# Mutating an antibody against aspartate racemase

How does an antibody grip a surface where acidic, basic and oily side chains lie side by side? This largely helical site on an aspartate racemase from Anaerolineales poses that problem, since a charge that suits one neighbour may repel the next. All structures and binding outcomes here are computed, and none has been checked by experiment.

Target: MPNNKNPIIGIVGGLGPQAGVDLASKIIDQTISSADQDHISVISVSMPSIVVDRTQFLLGNVDENPGVAIAEIVETLERCGADVVGIPCNTAHSSSIFDKIRQDISIRHSSVKLLDMVAETVNFVCQKLS

Starting antibody Fv: VH: QVQLQQPGAELVKPGASVKLSCKASGYTFDDRNFNWVKQRPGQGLEWIGNIDLDYGYIHYNEKFKNKATLTVDTSSSTAYMQLSSLTSDDSAVYYCANSTRTTDYWGQGTLVTVSA VL: DIVMTQAAPSVPVTPGESVSISCRSSKSLLNSFGTAYLYWFLQRPGQSPQLLIYRASNRASGVPDRFSGSGSGTAFTLRISRVEAEDVGVYYCLQRLEAPLTFGAGTKLELK

Computed backbone of the complex, before any changes:
């Protein structure tokens, strides 16, 4: 098929900072290639200062849901061309946060596929590179 | 071409329920997020809610949470809105809409008339 | 709820000239990246609404370039250059920053 492109992977980085780097490294590790151009394209947005502390929210110490800012990052990744987005942060996958992320991207008509876990993102990449 | 097909009119009695359909054809069903909008005669637009097939998420305007129930039948590519306990205030045109980032697809609307 | 205000219920215009339609929100519609979740629709007589402008300034697919959107924060403007007879109808702004999604009351464009 002419013009059959690999997907562009978006990463919500900074949650914590090392987790986003680790996911990008794992995506690279799945490519069996001798050329840089064979690797899957990755867009990472690391904006930790705009995301409310996930643990403090879950403990009830702050009212603002960190899913609000995470959803804004997801939409930004979509606008940059990401087809799927991974969120390498275990606490962001708590139901109260993750449901808010899904709610907000739904009302803004995001078409990006949101992957639940780091492992799902890596598995998605492995399947596409086959 | 993407199309959303809605019946043109429904005449119902006060206290009854009605189930409005919105059948998608063409490309729109890949966008899996259906919105419903109310417009009373000669008046503005009011968002009722949306249903997102990819996440199974349904989001209601609090004003309509006890009036409207949103569902989708994926096998027939049809979104539904049931309106319950109808009164004259429910007489309006009801639109369904499916939106992408750069375009919108709207049905032609169903005129619901609540009359004794 | 975010209140959307279109102060002018109608705007007259001479065919071939330009017009601006205003919309204000009760809360900033900007996200942390400067994106404004403000949308403009046209409803022509007897028709369903049509998206004209998404995210304050981007023309929807198939919309002529005589339509443009501007503004930020809480104040937004739709400009129509070289108004044509087919532009007659009611113009609505809509916010999609947070649920419930809310429309302005509409501004009717009338030809003189």
């Amino acid at each position: 098929m002419p013009n059959n492109k690999n997907p562009i992977i978006g990463i919500v980085g900074g949650l914590g900072p090392q987790a986003g780097v680790d996911l990008a490294s794992k995506i690279i590790d799945q490519t069996i290639s001798s050329a840089d151009q064979d690797h899957i394209s990755v867009i990472s947005v690391s904006m930790p200062s705009i995301v409310v502390d996930r643990t403090q929210f879950l403990l009830g110490n702050v009212d603002e849901n960190p899913g609000v800012a995470i959803a804004e990052i997801v939409e930004t990744l979509e606008r940059c061309g990401a087809d799927v987005v991974g969120i390498p942060c275990n606490t962001a996958h708590s139901s109260s946060i993750f449901d808010k992320i899904r709610q907000d991207i739904s009302i803004r008509h995001s078409s990006v596929k949101l992957l639940d876990m780091v492992a799902e993102t890596v598995n998605f990449v492995c399947q596409k590179l086959s | 071409q993407v199309q959303l097909q809605q019946p043109g009119a429904e005449l119902v009695k006060p206290g009854a329920s009605v189930k409005l359909s919105c059948k998608a054809s063409g490309y729109t069903f890949d966008d899996r997020n259906f919105n419903w909008v109310k417009q009373r005669p000669g008046q503005g637009l009011e968002w009722i809610g949306n249903i997102d097939l990819d996440y199974g998420y349904i989001h209601y305007n609090e004003k309509f949470k006890n009036k409207a129930t949103l569902t989708v039948d994926t096998s027939s590519s049809t979104a539904y809105m049931q309106l319950s306990s109808l009164t004259s205030d429910d007489s309006a045109v009801y639109y369904c809409a499916n939106s992408t980032r750069t375009t919108d697809y709207w049905g032609q609307g169903t005129l619901v008339t609540v009359s004794a | 709820d975010i209140v959307m205000t279109q102060a002018a219920p109608s705007v007259p215009v001479t065919p071939g000239e330009s017009v601006s339609i205003s919309c204000r929100s009760s809360k900033s519609l900007l996200n942390s990246f400067g994106t404004a979740y403000l949308y403009w629709f046209l409803q022509r007589p007897g028709q369903s609404p049509q998206l004209l402008i998404y995210r304050a300034s981007n023309r929807a697919s198939g919309v002529p370039d005589r339509f443009s959107g501007s503004g930020s924060g809480t104040a937004f403007t739709l400009r129509i250059s070289r108004v044509e007879a087919e532009d007659v109808g009611v113009y609505y702004c809509l916010q999609r920053l947070e649920a419930p999604l809310t429309f302005g009351a509409g501004t009717k464009l009338e030809l003189k």

Numbering is sequential along each chain. Antibody residues are marked VH or VL, and unmarked residues are the target's. Each step is compared with the parent, the best design so far.

## Step 1: VL Leu97 to Tyr

VL Leu97, in CDR-L3, hydrogen-bonds to Arg108 through its backbone. Does Tyr bring about stronger binding?

Result: Yes, stronger binding is predicted, and this becomes the parent. The same backbone bond persists, so the contacts do not explain the gain.

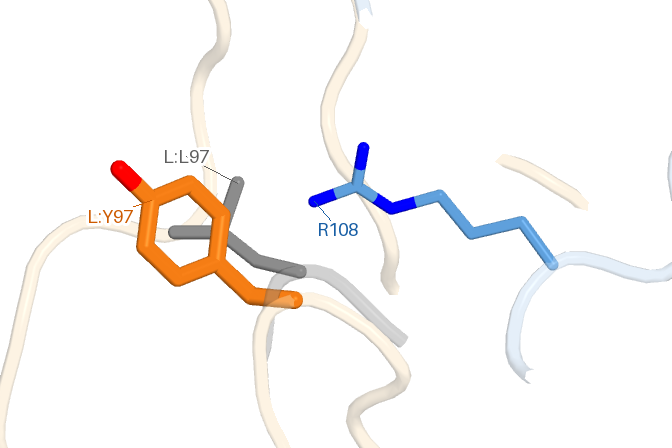
VL Leu97 to Tyr beside Arg108, with the old side chain gray, the new one orange and target residues blue. Here and below, any dashes link polar atoms that lie close in one sampled model; the text follows the consensus of the predictions, so the two can differ.

## Step 2: VH Asp52 to Thr, VH Tyr57 to Lys, VL Phe33 to Gly, VL Tyr97 to Phe

In CDR-H2, VH Asp52 touches Ser106 and VH Tyr57 hydrogen-bonds to Gln103. VL Phe33, in CDR-L1, nestles against Met47, Ile50, Glu72, Ile73 and Thr76, while VL Tyr97 holds Arg108. Would these mutations make the binder better?

Result: Probably not; it looks far worse, with no reliable docking. Stripping the ring from a largely hydrophobic patch is a plausible cause, though not an isolated one.

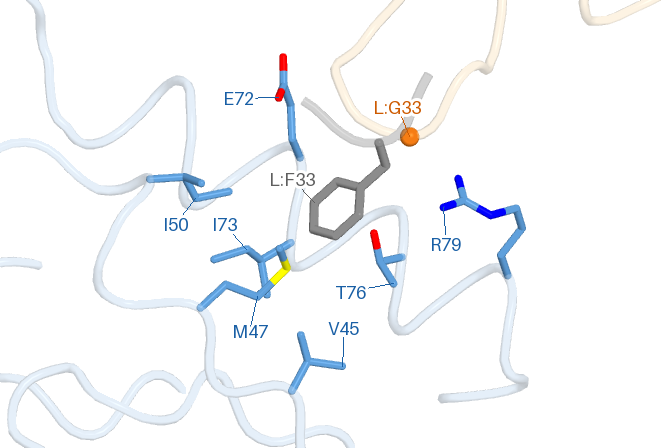
VL Phe33 to Gly near Met47, Ile50 and Ile73.

## Step 3: VL Arg96 to Glu

VL Arg96, in CDR-L3, hydrogen-bonds to His109 and, through its backbone, to Arg108. Is binding lost with Glu?

Result: No, it is predicted to improve, and Glu is carried forward. It keeps both bonds, rests against Arg108 and adds a bond to the His109 backbone. Removing a positive charge beside Arg108 probably helps.

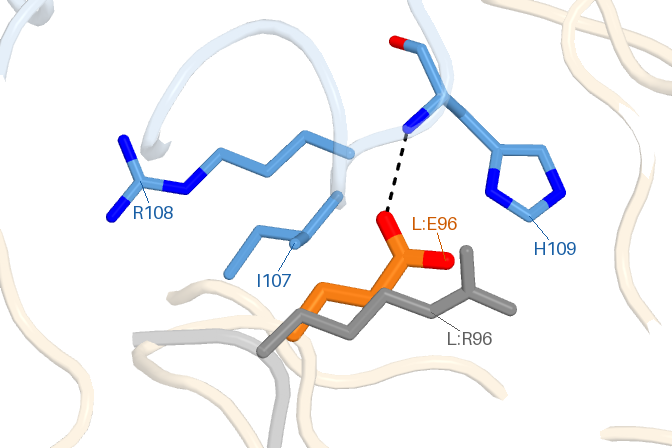
VL Arg96 to Glu with Ile107, Arg108 and His109.

## Step 4: VH Asp104 to Asn, VL Phe33 to Lys, VL Tyr37 to Phe, VL Tyr97 to Glu

VH Asp104 grazes His109, VL Phe33 covers the hydrophobic patch, VL Tyr37 hydrogen-bonds to Glu75 and Arg108, and VL Tyr97 also holds Arg108. Does this set strengthen binding?

Result: No, predicted binding weakens sharply, and no placement is trustworthy. Charge on the oily patch and the missing VL Tyr37 hydroxyl are both suspects.

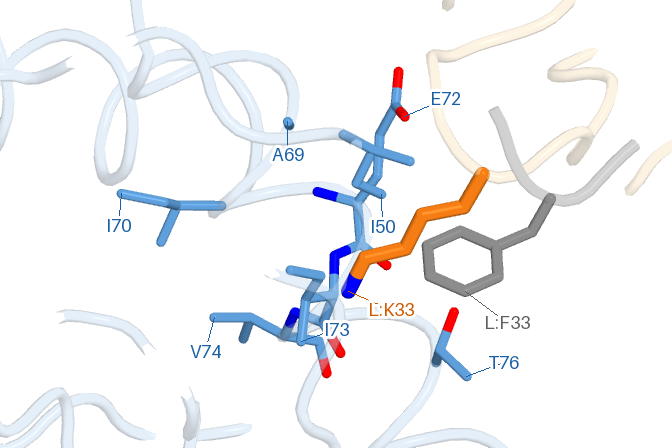
VL Phe33 to Lys, laid onto the parent's pose, near Ile50, Glu72 and Ile73.

## Step 5: VH Tyr55 to Met, VH Asp104 to Glu, VL Phe33 to Glu, VL Tyr97 to Phe

VH Tyr55 touches Arg102 and Leu114, and VH Asp104 skims His109. VL Phe33 and VL Tyr97 hold the patch and Arg108 respectively. Would these mutations improve the binder?

Result: Probably not; it looks far worse. The antibody shifts, VH Met55 meets Ser111 through Lys113, and VL Glu33 leaves the patch for a salt bridge with Arg79. That pairing may be poor compensation for the lost hydrophobic contact.

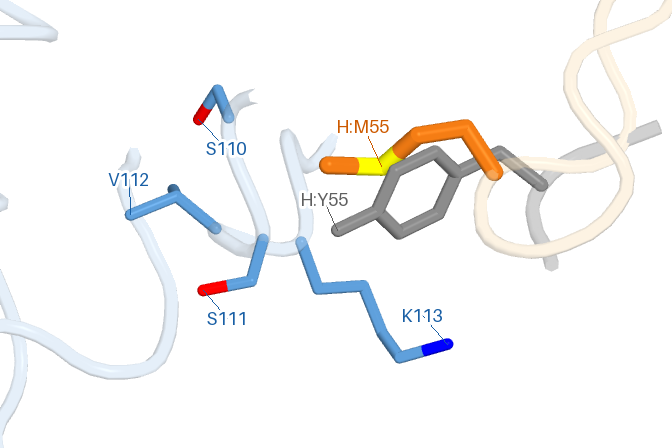
VH Tyr55 to Met near Ser111, Val112 and Lys113, with the parent laid onto the new pose.

## Step 6: VH Asp54 to Phe

VH Asp54, in CDR-H2, forms a salt bridge with Lys113. Is binding lost with Phe?

Result: No, it is predicted to hold about level, and the parent stays. The ring lies along Ser111, Val112 and Lys113, perhaps offsetting the lost charge pair.

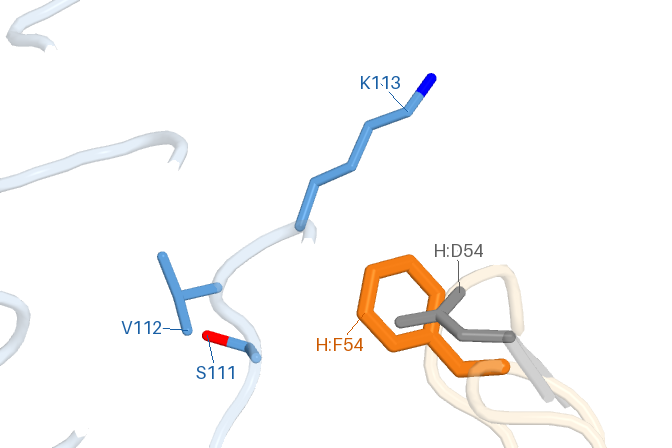
VH Asp54 to Phe beside Ser111, Val112 and Lys113.

## Step 7: VH Asn33 to His

VH Asn33, in CDR-H1, hydrogen-bonds to the Ser106 backbone. Does His bring about stronger binding?

Result: No; predicted binding roughly matches the parent, which is retained. His leans on Ser106 without the bond, suggesting that the bond is dispensable.

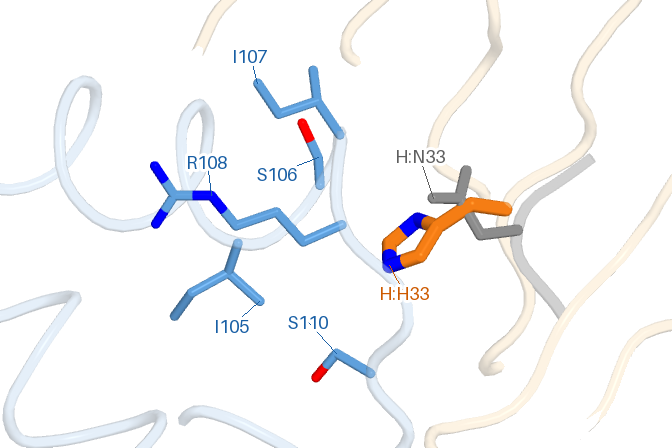
VH Asn33 to His near Ser106 and Ser110.

## Step 8: VL Tyr37 to Lys

VL Tyr37, in CDR-L1, touches and hydrogen-bonds to both Glu75 and Arg108. Would Lys make the binder better?

Result: Probably not; it looks far worse, and the docking becomes uncertain. A neutral ring with a hydroxyl can serve both charges, whereas Lys could attract Glu75 but would likely repel Arg108.

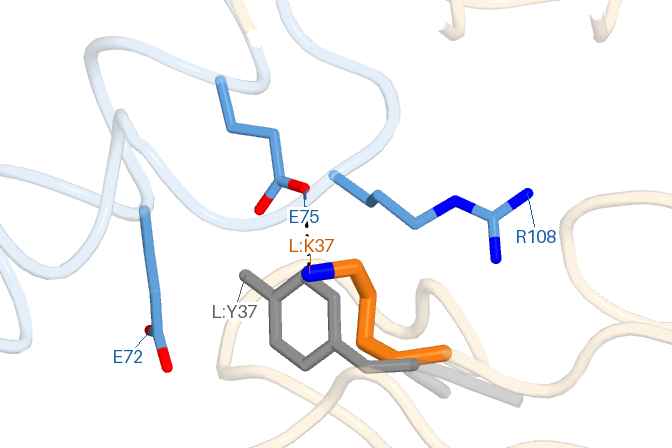
VL Tyr37 to Lys with Glu72, Glu75 and Arg108.

## Step 9: VH Ser99 to Glu, VH Arg101 to Leu, VL Tyr37 to Phe, VL Glu96 to Lys

In CDR-H3, VH Ser99 touches His109 and VH Arg101 lies against Glu78 and Arg79. VL Tyr37 bridges Glu75 and Arg108, and VL Glu96 grips Arg108 and His109. Is binding lost with these mutations?

Result: Yes, predicted binding declines steeply. VH Glu99 gains a bond to His109, but VH Leu101 finds no lasting partner and VL Phe37 loses both hydrogen bonds. Positive charge returning beside Arg108 may add to the cost.

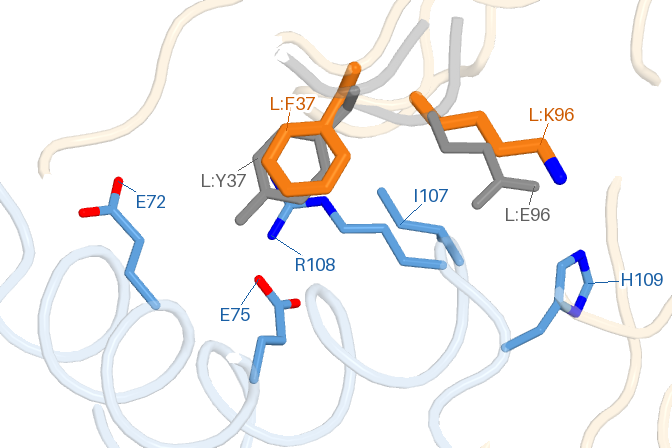
VL Glu96 to Lys and VL Tyr37 to Phe near Glu75, Arg108 and His109.

## Step 10: VH Asp31 to Tyr, VH Arg101 to Ser, VL Asn31 to Lys, VL Leu101 to Pro

VH Asp31 brushes Lys113, and VH Arg101 meets Glu78 and Arg79. VL Asn31 touches Glu72, and VL Leu101 touches Ile107. Does this set strengthen binding?

Result: No, predicted binding weakens. VL Pro101 keeps Ile107, but both new VH residues make little contact. VL Lys31 sits near Arg108, where repulsion may contribute.

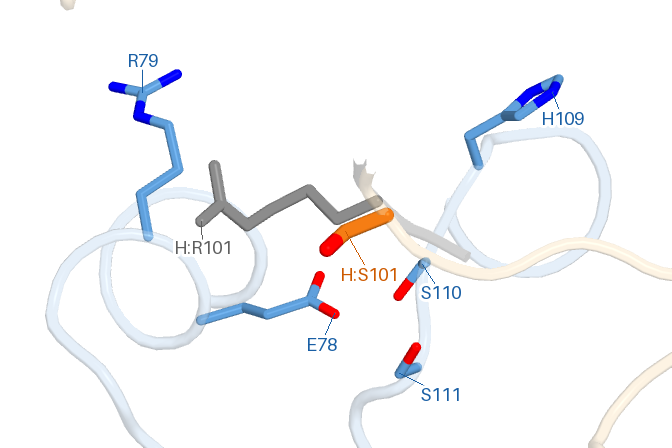
VH Arg101 to Ser near Glu78, Arg79 and His109.

## Step 11: VH Tyr57 to Trp

VH Tyr57 rests against Gln103. Would Trp make the binder better?

Result: Probably not; it looks unchanged, so Tyr stays. The larger ring contacts Arg102 and Ile105 instead, apparently an even trade.

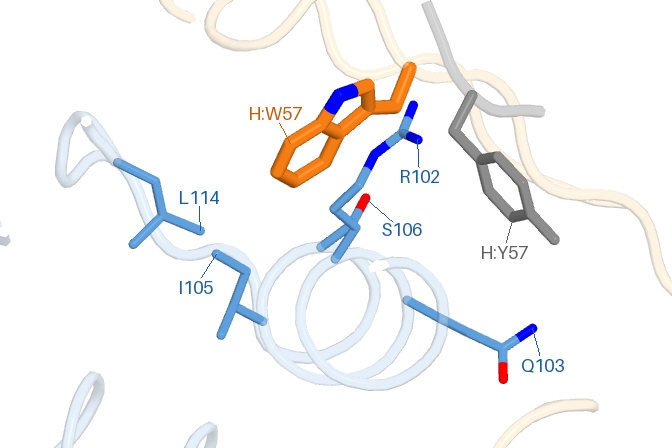
VH Tyr57 to Trp near Arg102, Gln103 and Ile105.

## Step 12: VH Asn33 to His, VH Tyr57 to Leu, VL Asn31 to Asp, VL Glu96 to Leu

VH Asn33 bonds to Ser106, and VH Tyr57 touches Gln103. VL Asn31 meets Glu72, and VL Glu96 bonds to Arg108 and His109. Is binding lost with these mutations?

Result: No, it is roughly preserved in the model, and the parent stays. In a shifted pose, VL Leu96 keeps contact without hydrogen bonds. VH His33 bonds to the backbone of His109 and Ser110, and VL Asp31 forms a salt bridge with Arg79, possibly compensating.

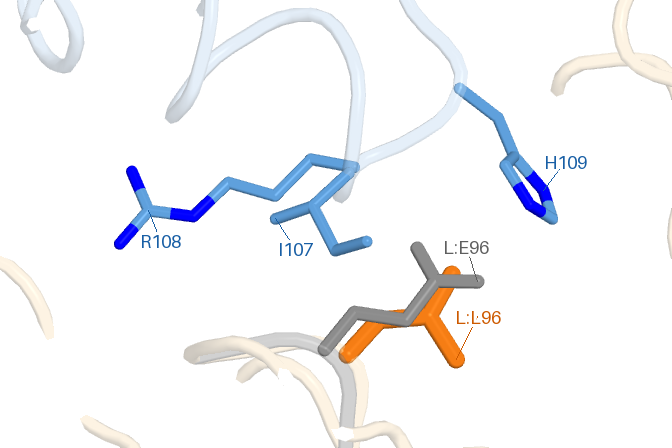
VL Glu96 to Leu beside Ile107, Arg108 and His109.

## Step 13: VH Tyr55 to Asp, VH Tyr57 to Ile, VH Arg101 to Pro, VL Asn31 to Asp

VH Tyr55 touches Arg102 and Leu114, VH Tyr57 touches Gln103, and VH Arg101 meets Glu78 and Arg79. VL Asn31 adjoins Glu72. Does this set strengthen binding?

Result: No; predicted binding about matches the parent, which remains. The pose moves, and both Tyr replacements only graze Arg102. VH Pro101 settles against His109 and VL Tyr37 bonds to Arg79, perhaps balancing those losses.

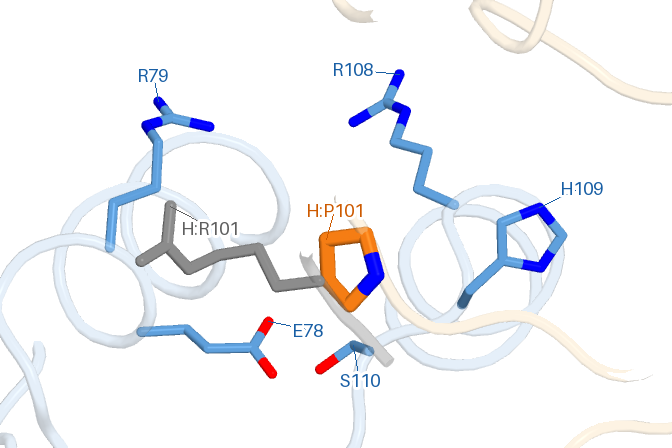
VH Arg101 to Pro near Glu78, Arg79 and His109.

## Step 14: VH Asn33 to His, VH Arg101 to Pro, VL Asn31 to Asp, VL Leu101 to Ile

VH Asn33 bonds to Ser106, and VH Arg101 meets Glu78 and Arg79. VL Asn31 touches Glu72, and VL Leu101 touches Ile107. Would these mutations improve the binder?

Result: Probably, yes, and all four are carried forward. VH His33 and VH Pro101 both contact His109, and VH His33 bonds to the Ser110 backbone. VL Ile101 keeps Ile107, while VL Asp31 stays by Glu72 despite their like charges. A closer fit around His109 may help, but no single mutation can be credited.

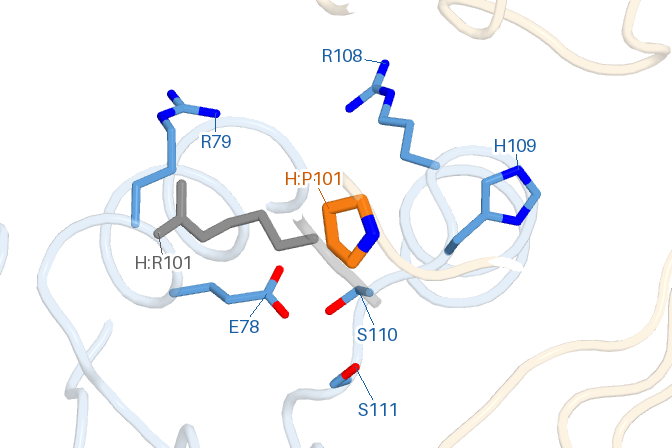
VH Arg101 to Pro with Arg79, His109 and Ser110.

## Step 15: VL Asp31 to Ala

VL Asp31 lies against the similarly charged Glu72. Is binding lost with Ala?

Result: Yes, predicted binding falls sharply, so Asp stays. Ala still touches Glu72 and VL Tyr37 bonds to Glu75, but VL Thr35 stops pressing on Arg79 and VL Tyr37 loses its bond there. Asp may help position CDR-L1 toward Arg79, outweighing the local repulsion.

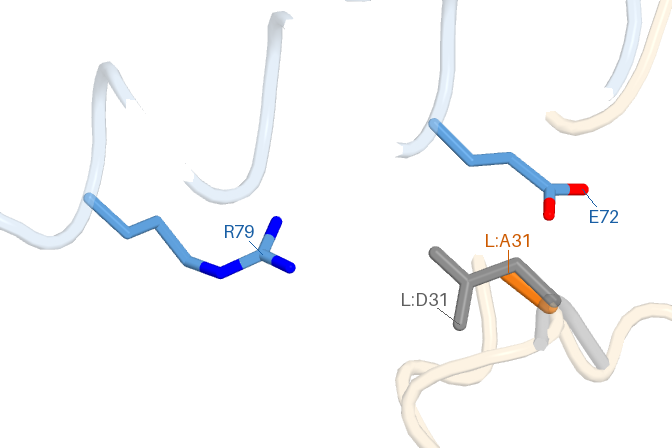
VL Asp31 to Ala with Glu72 and Arg79.

## What this target wants

The best design comes from step 14 and is predicted to bind far better than the start, with a confidently modelled interface.

Final Fv: VH: QVQLQQPGAELVKPGASVKLSCKASGYTFDDRHFNWVKQRPGQGLEWIGNIDLDYGYIHYNEKFKNKATLTVDTSSSTAYMQLSSLTSDDSAVYYCANSTPTTDYWGQGTLVTVSA VL: DIVMTQAAPSVPVTPGESVSISCRSSKSLLDSFGTAYLYWFLQRPGQSPQLLIYRASNRASGVPDRFSGSGSGTAFTLRISRVEAEDVGVYYCLQEYEAPITFGAGTKLELK

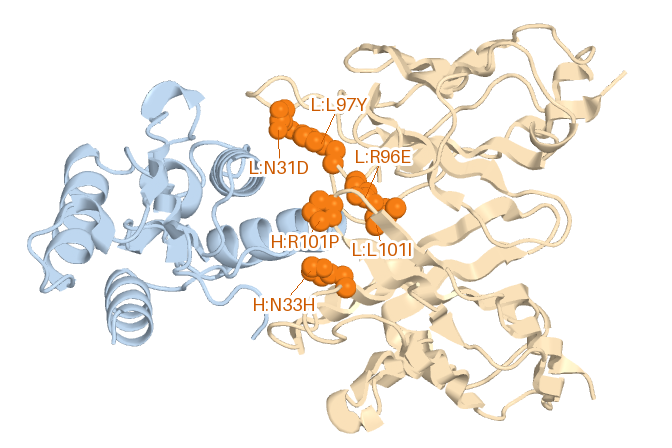
The final complex, with the target pale blue, the antibody pale orange and side chains that differ from the start as orange spheres.

The predictions favor VL Phe33 over the patch of Met47, Ile50 and Ile73, although it is only ever replaced alongside other mutations. Around Arg108 and His109 they favor Glu at VL 96 and Tyr at VL 37 and VL 97. Near Glu72 and Arg79, Asp at VL 31 fares far better than Ala.

As a group, they also favor VH His33 and VH Pro101 against His109, with hydrophobic VL Ile101 on Ile107. VH 54 and VH 57 appear more forgiving.

The models argue against positive charge near Arg108, against losing the VL Tyr37 hydroxyl or the VL Phe33 ring, and against removing a like charge without considering what its neighbours hold.